# Designing a nanobody against a plasmid stabilization system protein

A tryptophan stands out from one helix of the target, a plasmid stabilization system protein, with acidic side chains and a tyrosine nearby. The binder that faced this surface was a nanobody of 118 residues.

Target sequence: MARIRWTNEAEKWLRDIHDYIAQDNPIAAQRVISAIYEKAQILKDFPEIGYKHRTEPEGEIRILLYGHYRIAYLIRDKDLIDILGIFHGVMEIDRYLR

Starting nanobody: QVQLQESGGGLVQAGGSLRLSCAASGTTRGFFLMGWYRQAPGKEREFVATITLGGITNYADSVKGRFTISRDNAKNTVYLQMNSLKPEDTAVYYCAVFKIYPGAETYWGQGTQVTVSS

Structure prediction before any mutation:
């Protein structure tokens, strides 16, 4: 099984999404965040399940979809996955993955 | 209904500064993302800067170091401080705001003209 590592940047994106939703509905905010965490765990067994976004010198960047959310992750080697960020479909991911 | 009011545009000499403001009304809720885009004559609208509710910023390469985006969440207002202005910055500047919950919604301002003379 691959090891999943959450970057500081990805956790900041989760917090921003949580805090935005929580303005209207704190219960929904927690549900969305929990669901994103649970969806990302699929990568332990299926690291290539997301669609390929681009290849970098440090590894392959892929996107895992959960509803309107996009989980951007980097496959560094066969056993290590970094979660790079969490985005909504209205966002242009390349502007935020630098 | 969300309404956006832009202000602060005008004519300025190269090297000068302007501060744009965009206030959102018609909602009590903040936006996930607020930002600025611009369109010069004969060109496509291009990204300038965005800022999230929590303060994560992004800038187009052409404005990094010269422009600063900020927001006042209590006033539902986004600002663009534009320093060291160049004639190439001449454009109509549009405010944009984005909701992502429960569904995605994008709202655009009507634009404010910025003209930078040599």
């Amino acid at each position: 099984m691959a090891r999943i590592r959450w970057t500081n940047e990805a956790e900041k994106w989760l917090r921003d999404i949580h805090d935005y939703i929580a303005q209207d509905n704190p219960i929904a905010a927690q549900r969305v965040i929990s669901a994103i965490y649970e969806k990302a765990q699929i990568l332990k067994d299926f690291p290539e399940i997301g669609y390929k976004h681009r290849t970098e010198p440090e590894g392959e960047i892929r996107i895992l979809l959960y509803g309107h959310y996009r989980i951007a992750y980097l496959i560094r080697d066969k056993d290590l996955i970094d979660i790079l960020g969490i985005f909504h479909g209205v966002m242009e991911i390349d502007r935020y993955l630098r | 209904q969300v309404q956006l009011q832009e202000s602060g545009g005008g004519l300025v000499q190269a090297g000068g500064s302007l501060r744009l403001s965009c206030a959102a009304s018609g909602t009590t809720r903040g936006f996930f993302l607020m930002g600025w885009y611009r369109q010069a004559p004969g060109k496509e609208r291009e990204f300038v800067a965005t800022i999230t509710l929590g303060g994560i910023t992004n800038y187009a390469d052409s404005v990094k170091g010269r422009f600063t985006i900020s927001r006042d969440n209590a006033k539902n207002t986004v600002y663009l401080q534009m320093n060291s202005l160049k004639p190439e910055d001449t454009a109509v500047y549009y405010c944009a705001v984005f909701k992502i919950y429960p569904g995605a919604e994008t709202y655009w301002g009507q634009g404010t003209q910025v003209t930078v003379s040599s």

All structures and binding effects described here were computed, and none was measured. Numbering runs sequentially along each chain, without an antibody numbering scheme. Each step introduced mutations into the incumbent, the best design up to that point, and was judged against it.

## R29G/I56F

The nanobody mutations R29G/I56F gave a predicted loss. In CDR1, R29 had formed a salt bridge with target D24 and a hydrogen bond to Y20, while I56 in CDR2 lay against target K12, W13 and D16. Glycine has no side chain to make such bonds, and phenylalanine adds bulk. The variant had no reliable placement on the target, and either mutation could have been responsible.

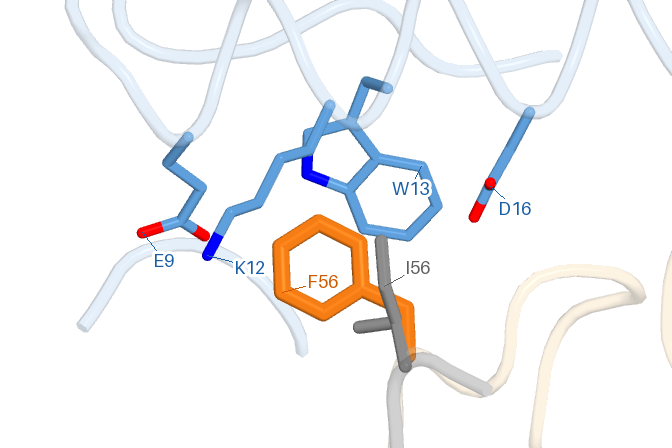
I56F is shown near target E9, K12, W13 and D16, with the old side chain gray, the new one orange and target residues blue. Throughout, dashed lines are the polar contacts of just the one model drawn; the text counts only contacts that most of the models share.

## N58Y

N58Y left predicted binding essentially unchanged. The CDR2 asparagine had hydrogen-bonded to the backbone of target R95 and rested against Y96. Tyrosine gave up that bond but reached W13 as well as Y96, and binder R29 added a bond to the backbone of target Y20. These changes may have roughly cancelled, and the starting design remained the incumbent.

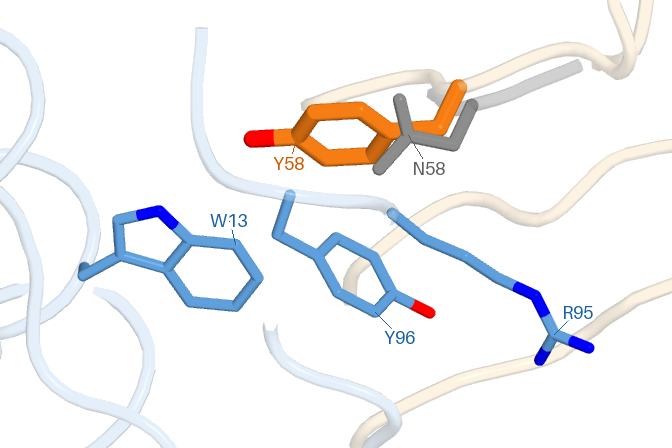
N58Y is shown with target W13, R95 and Y96.

## R29K/L33Y

A predicted loss followed R29K/L33Y, both in CDR1. Lysine keeps the charge that paired R29 with target D24, but offers fewer hydrogen-bond donors. L33 had only grazed target Y96, and tyrosine needs more room. With no dependable model of the complex, the two effects could not be separated.

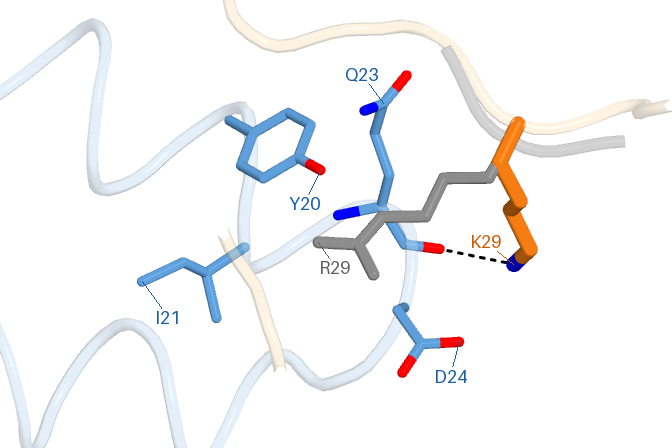
R29K is shown with target Y20, I21, Q23 and D24.

## T50A/A104S

T50A/A104S produced a large predicted loss. Alanine removed the CDR2 hydroxyl that had bonded to target Y96, while serine added one in CDR3, where A104 had brushed target H88 and V90. The binding geometry became uncertain, and the cost could not be assigned to either position.

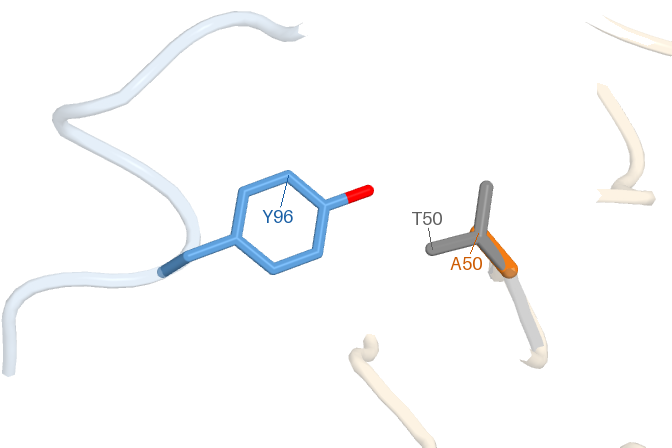
T50A is shown near target Y96, with the variant laid onto the earlier design's pose.

## T50N

With T50N, predicted binding stayed about level. The nanobody, however, adopted a different pose, in which N50 lightly touched target P26 and no longer bonded to Y96. The tie therefore did not show that asparagine could do threonine's job. The incumbent was kept.

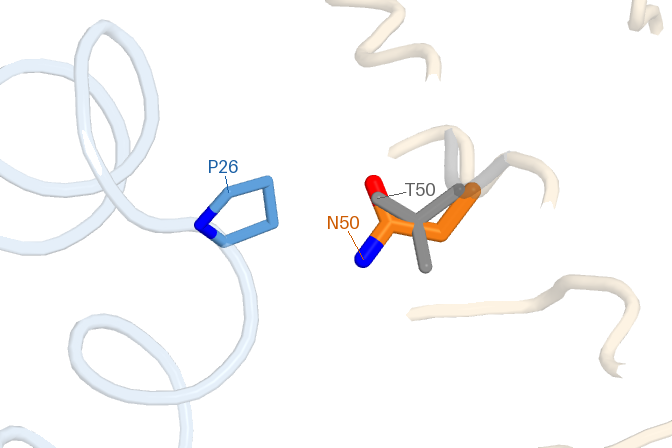
T50N is shown near target P26, with the old binder laid onto the new pose.

## K99L

K99L in CDR3 led to a predicted loss. Lysine had made only marginal contact with target Y20, yet the leucine variant could not be placed with confidence. The contacts did not explain this result.

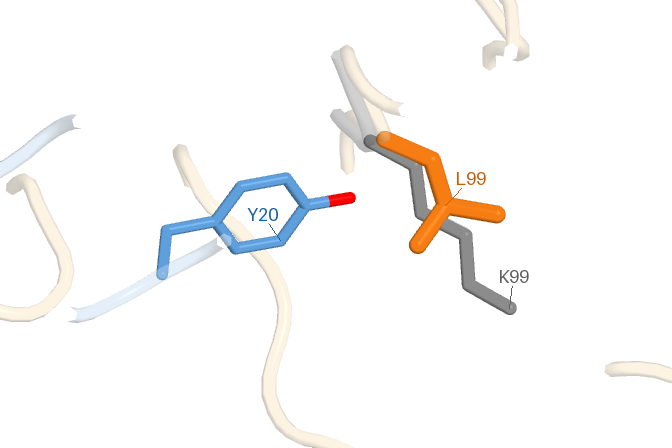
K99L is shown beside target Y20.

## T52K/K99M

For T52K/K99M, the predicted loss was large. T52 in CDR2 had nestled against target W13 and hydrogen-bonded to D16. Lysine could in principle pair with that aspartate, but may have been too long for the space. Methionine also removed the charge of K99, near target Y20, so the cause was ambiguous. No trustworthy arrangement emerged.

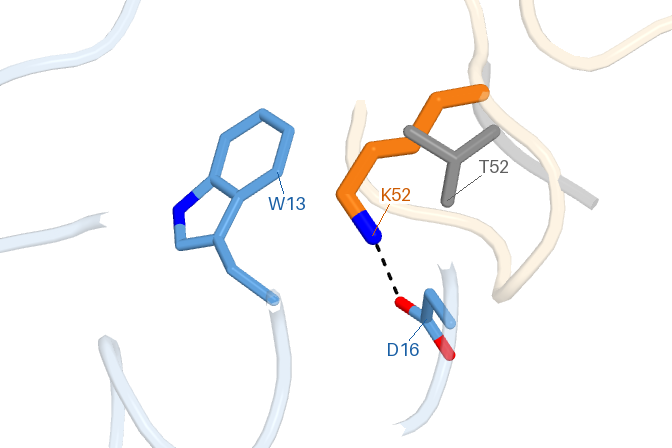
T52K is shown with target W13 and D16.

## N58D/I100L

Combining N58D with I100L brought a predicted loss and left the pose unresolved. Aspartate lacks the amide donor with which N58 could bond to the backbone of target R95. In CDR3, I100 had lain against target Y20 and H88 and bonded to both through its backbone. Leucine's different branching might have disturbed that fit, but neither mutation was tested alone.

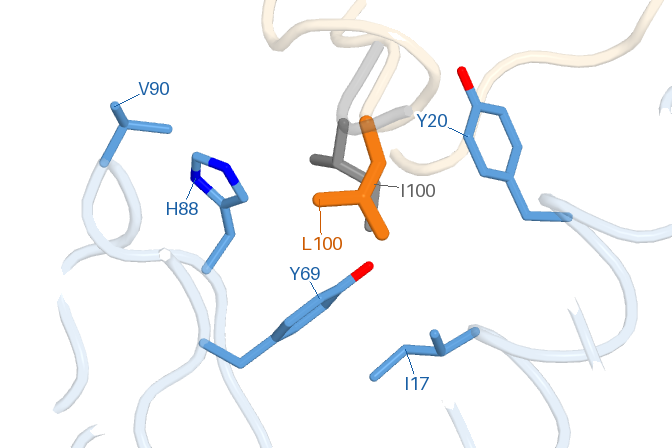
I100L is shown among target I17, Y20, Y69, H88 and V90.

## I56R/N58Y

I56R/N58Y delivered a large predicted gain and became the incumbent. Like isoleucine, R56 lay against target K12 and W13, but it also formed salt bridges with E9 and D16 and bonded to the K12 backbone. Y58 again traded the R95 backbone bond for contact with W13, kept Y96, and now hydrogen-bonded to E9. New bonds also joined binder Y37 to target R95, the binder G54 backbone to target D16, and binder R29 to the target Y20 backbone.

Since N58Y alone had been neutral, arginine probably made the difference, by itself or together with the tyrosine. Its long stem can cover a tryptophan while its charged tip reaches neighboring acids.

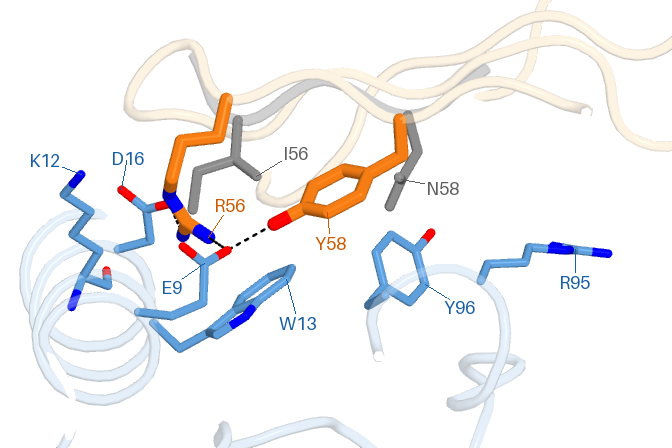
I56R/N58Y is shown with target E9, K12, W13, D16, R95 and Y96.

## L33W

L33W caused a large predicted loss. In the new incumbent, this CDR1 leucine sat against target M91. The tryptophan variant had no credible placement, suggesting that its double ring did not fit there.

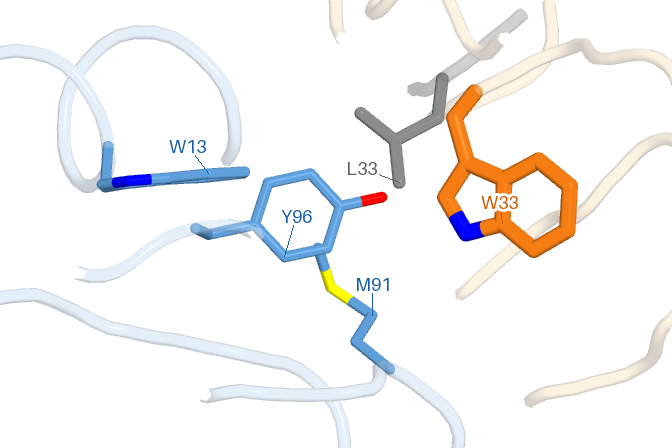
L33W is shown near target W13, M91 and Y96.

## L33F

The predicted loss from L33F was also large. Phenylalanine kept leucine's contact with target M91 and added W13 and Y96, so touching more residues did not mean a better design. Every variant with a ring at position 33 had lost ground, which pointed to crowding.

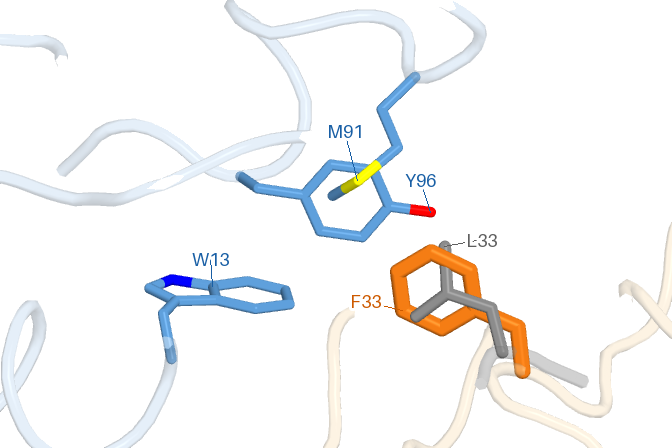
L33F is shown with target W13, M91 and Y96.

## L53Y

L53Y earned a predicted gain and was carried forward. In CDR2, leucine had covered target D19 and Y20, and tyrosine extended that coverage to Q23. A broad ring with a polar tip plausibly suited this partly polar stretch of helix, although binder R29 lost its bond to the target Y20 backbone.

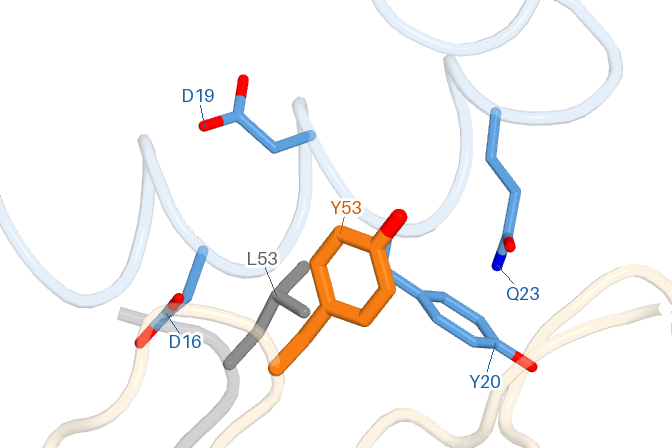
L53Y is shown with target D16, D19, Y20 and Q23.

## R56N

R56N resulted in a predicted loss. Asparagine hydrogen-bonded to target D16 but gave up the salt bridges to E9 and D16 and the packing against K12 and W13. The binder G30 backbone also lost its bond to target Q23. This single mutation supported the inference that position 56 benefited from arginine's reach and charge.

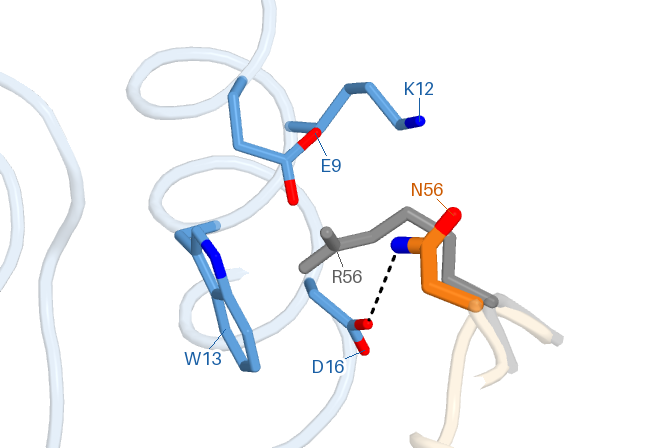
R56N is shown with target E9, K12, W13 and D16.

## Y58R

A large predicted loss came with Y58R. Tyrosine had bonded to target E9 and lain against W13 and Y96, whereas the arginine variant found no convincing pose. Its charge may have been unwelcome so near binder R56 and target R95. Both tyrosine and asparagine, the residues tolerated here, were uncharged.

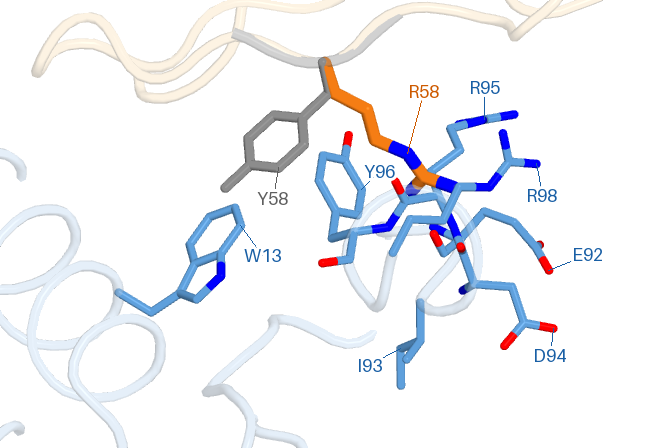
Y58R is shown near target W13, D94, R95 and Y96, with the variant laid onto the earlier design's pose.

## R29K/T50K

R29K/T50K suffered a large predicted loss. R29 had lain along target Y20, Q23 and D24, with a salt bridge to D24, while T50 now only skimmed Y96. A long, charged lysine at 50 might have been hard to accommodate near target R95. The complex was too uncertain to read, however, and R29K may have contributed.

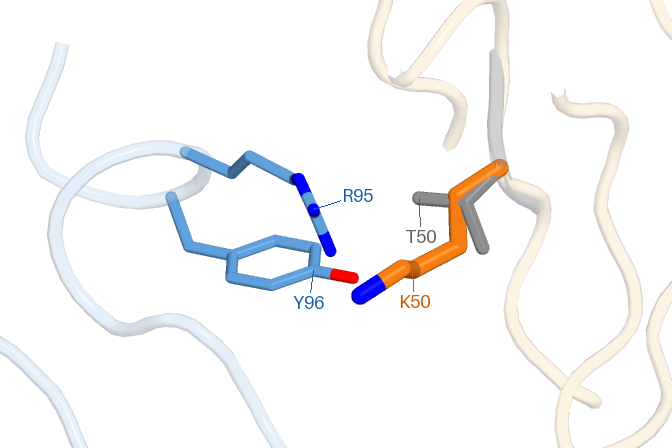
T50K is shown near target R95 and Y96, with the variant laid onto the earlier design's pose.

## T52G/K99S

The pair T52G/K99S gave a predicted loss. Glycine made no lasting contact where threonine had met target W13 and bonded to D16. S99 turned lysine's faint contact with target Y20 into a hydrogen bond, binder F98 reached target V90, and binder R56 regained its bond to the K12 backbone. However, the backbones of binder G54 and I100 lost their bonds to target D16 and Y20, respectively. Weaker anchoring along the helix was a plausible cause, though neither mutation was isolated.

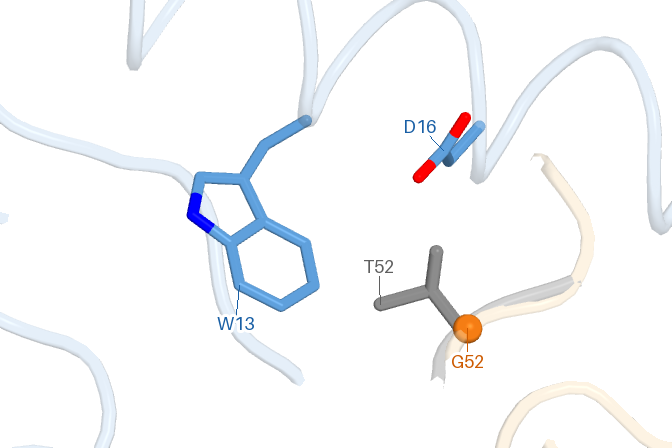
T52G is shown with target W13 and D16.

## G54L

G54L yielded a predicted gain and took over as the incumbent. Glycine had offered only a backbone hydrogen bond to target D16. Leucine kept it and lay against R15, D16 and D19, probably covering the carbon portions of these charged side chains. Its CDR2 neighbors also engaged target D16 more closely, T52 by packing and Y53 through a backbone bond.

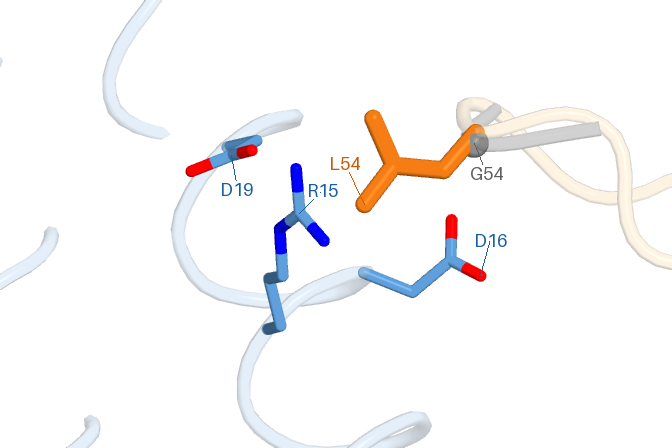
G54L is shown with target R15, D16 and D19.

## F32W

F32W registered a predicted loss. Phenylalanine in CDR1 had sat among target W13, D16, I17, Y20 and M91. Tryptophan kept these contacts except D16, suggesting that the smaller ring matched this largely hydrophobic hollow better.

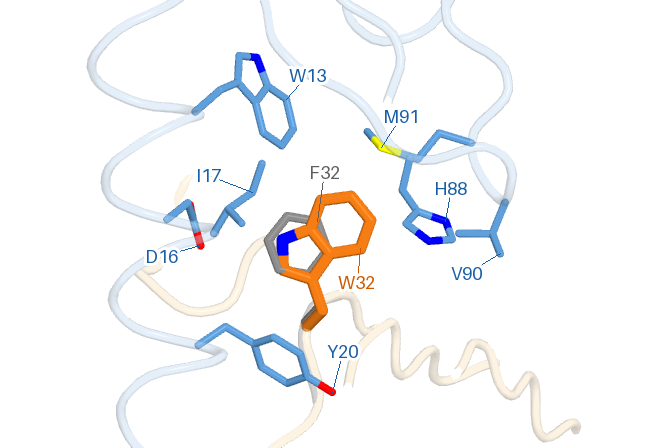
F32W is shown among target W13, D16, I17, Y20 and M91.

## The resulting design

The best design carried L53Y/G54L/I56R/N58Y, all in CDR2. It showed a large predicted gain over the start, with a confidently modelled interface.

Final nanobody: QVQLQESGGGLVQAGGSLRLSCAASGTTRGFFLMGWYRQAPGKEREFVATITYLGRTYYADSVKGRFTISRDNAKNTVYLQMNSLKPEDTAVYYCAVFKIYPGAETYWGQGTQVTVSS

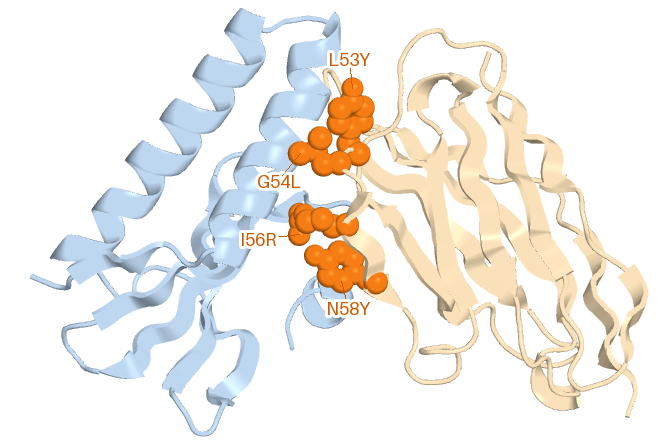
The whole final complex is shown with the target pale blue, the binder pale orange and the side chains that differ from the start as orange spheres.

## What this target wants from a binder

The predictions favored close coverage of the target helix from E9 to Q23, especially W13, D16 and Y20. On the binder, this meant arginine at 56 to reach target E9 and D16, an uncharged tyrosine at 58 against W13 and Y96, tyrosine at 53, and leucine at 54 with its backbone still bonded to D16. Phenylalanine at 32 and leucine at 33 appeared to be the right size for the hydrophobic area around target M91.

Other contacts were retained, though their individual worth was less certain. Binder R29 paired with target D24, the small hydroxyl side chains of T50 and T52 bonded to Y96 and D16, and I100 and Y101 gripped Y20. In the framework, binder Y37 and F47 met target R95.

The predictions argued against rings at binder position 33, tryptophan at 32, asparagine at 56, arginine at 58 and leucine at 99. Lysine at 29, 50 or 52 appeared only in losing pairs and remained suspect. Added bulk or charge was favored only where the target seemed to offer room and a matching partner.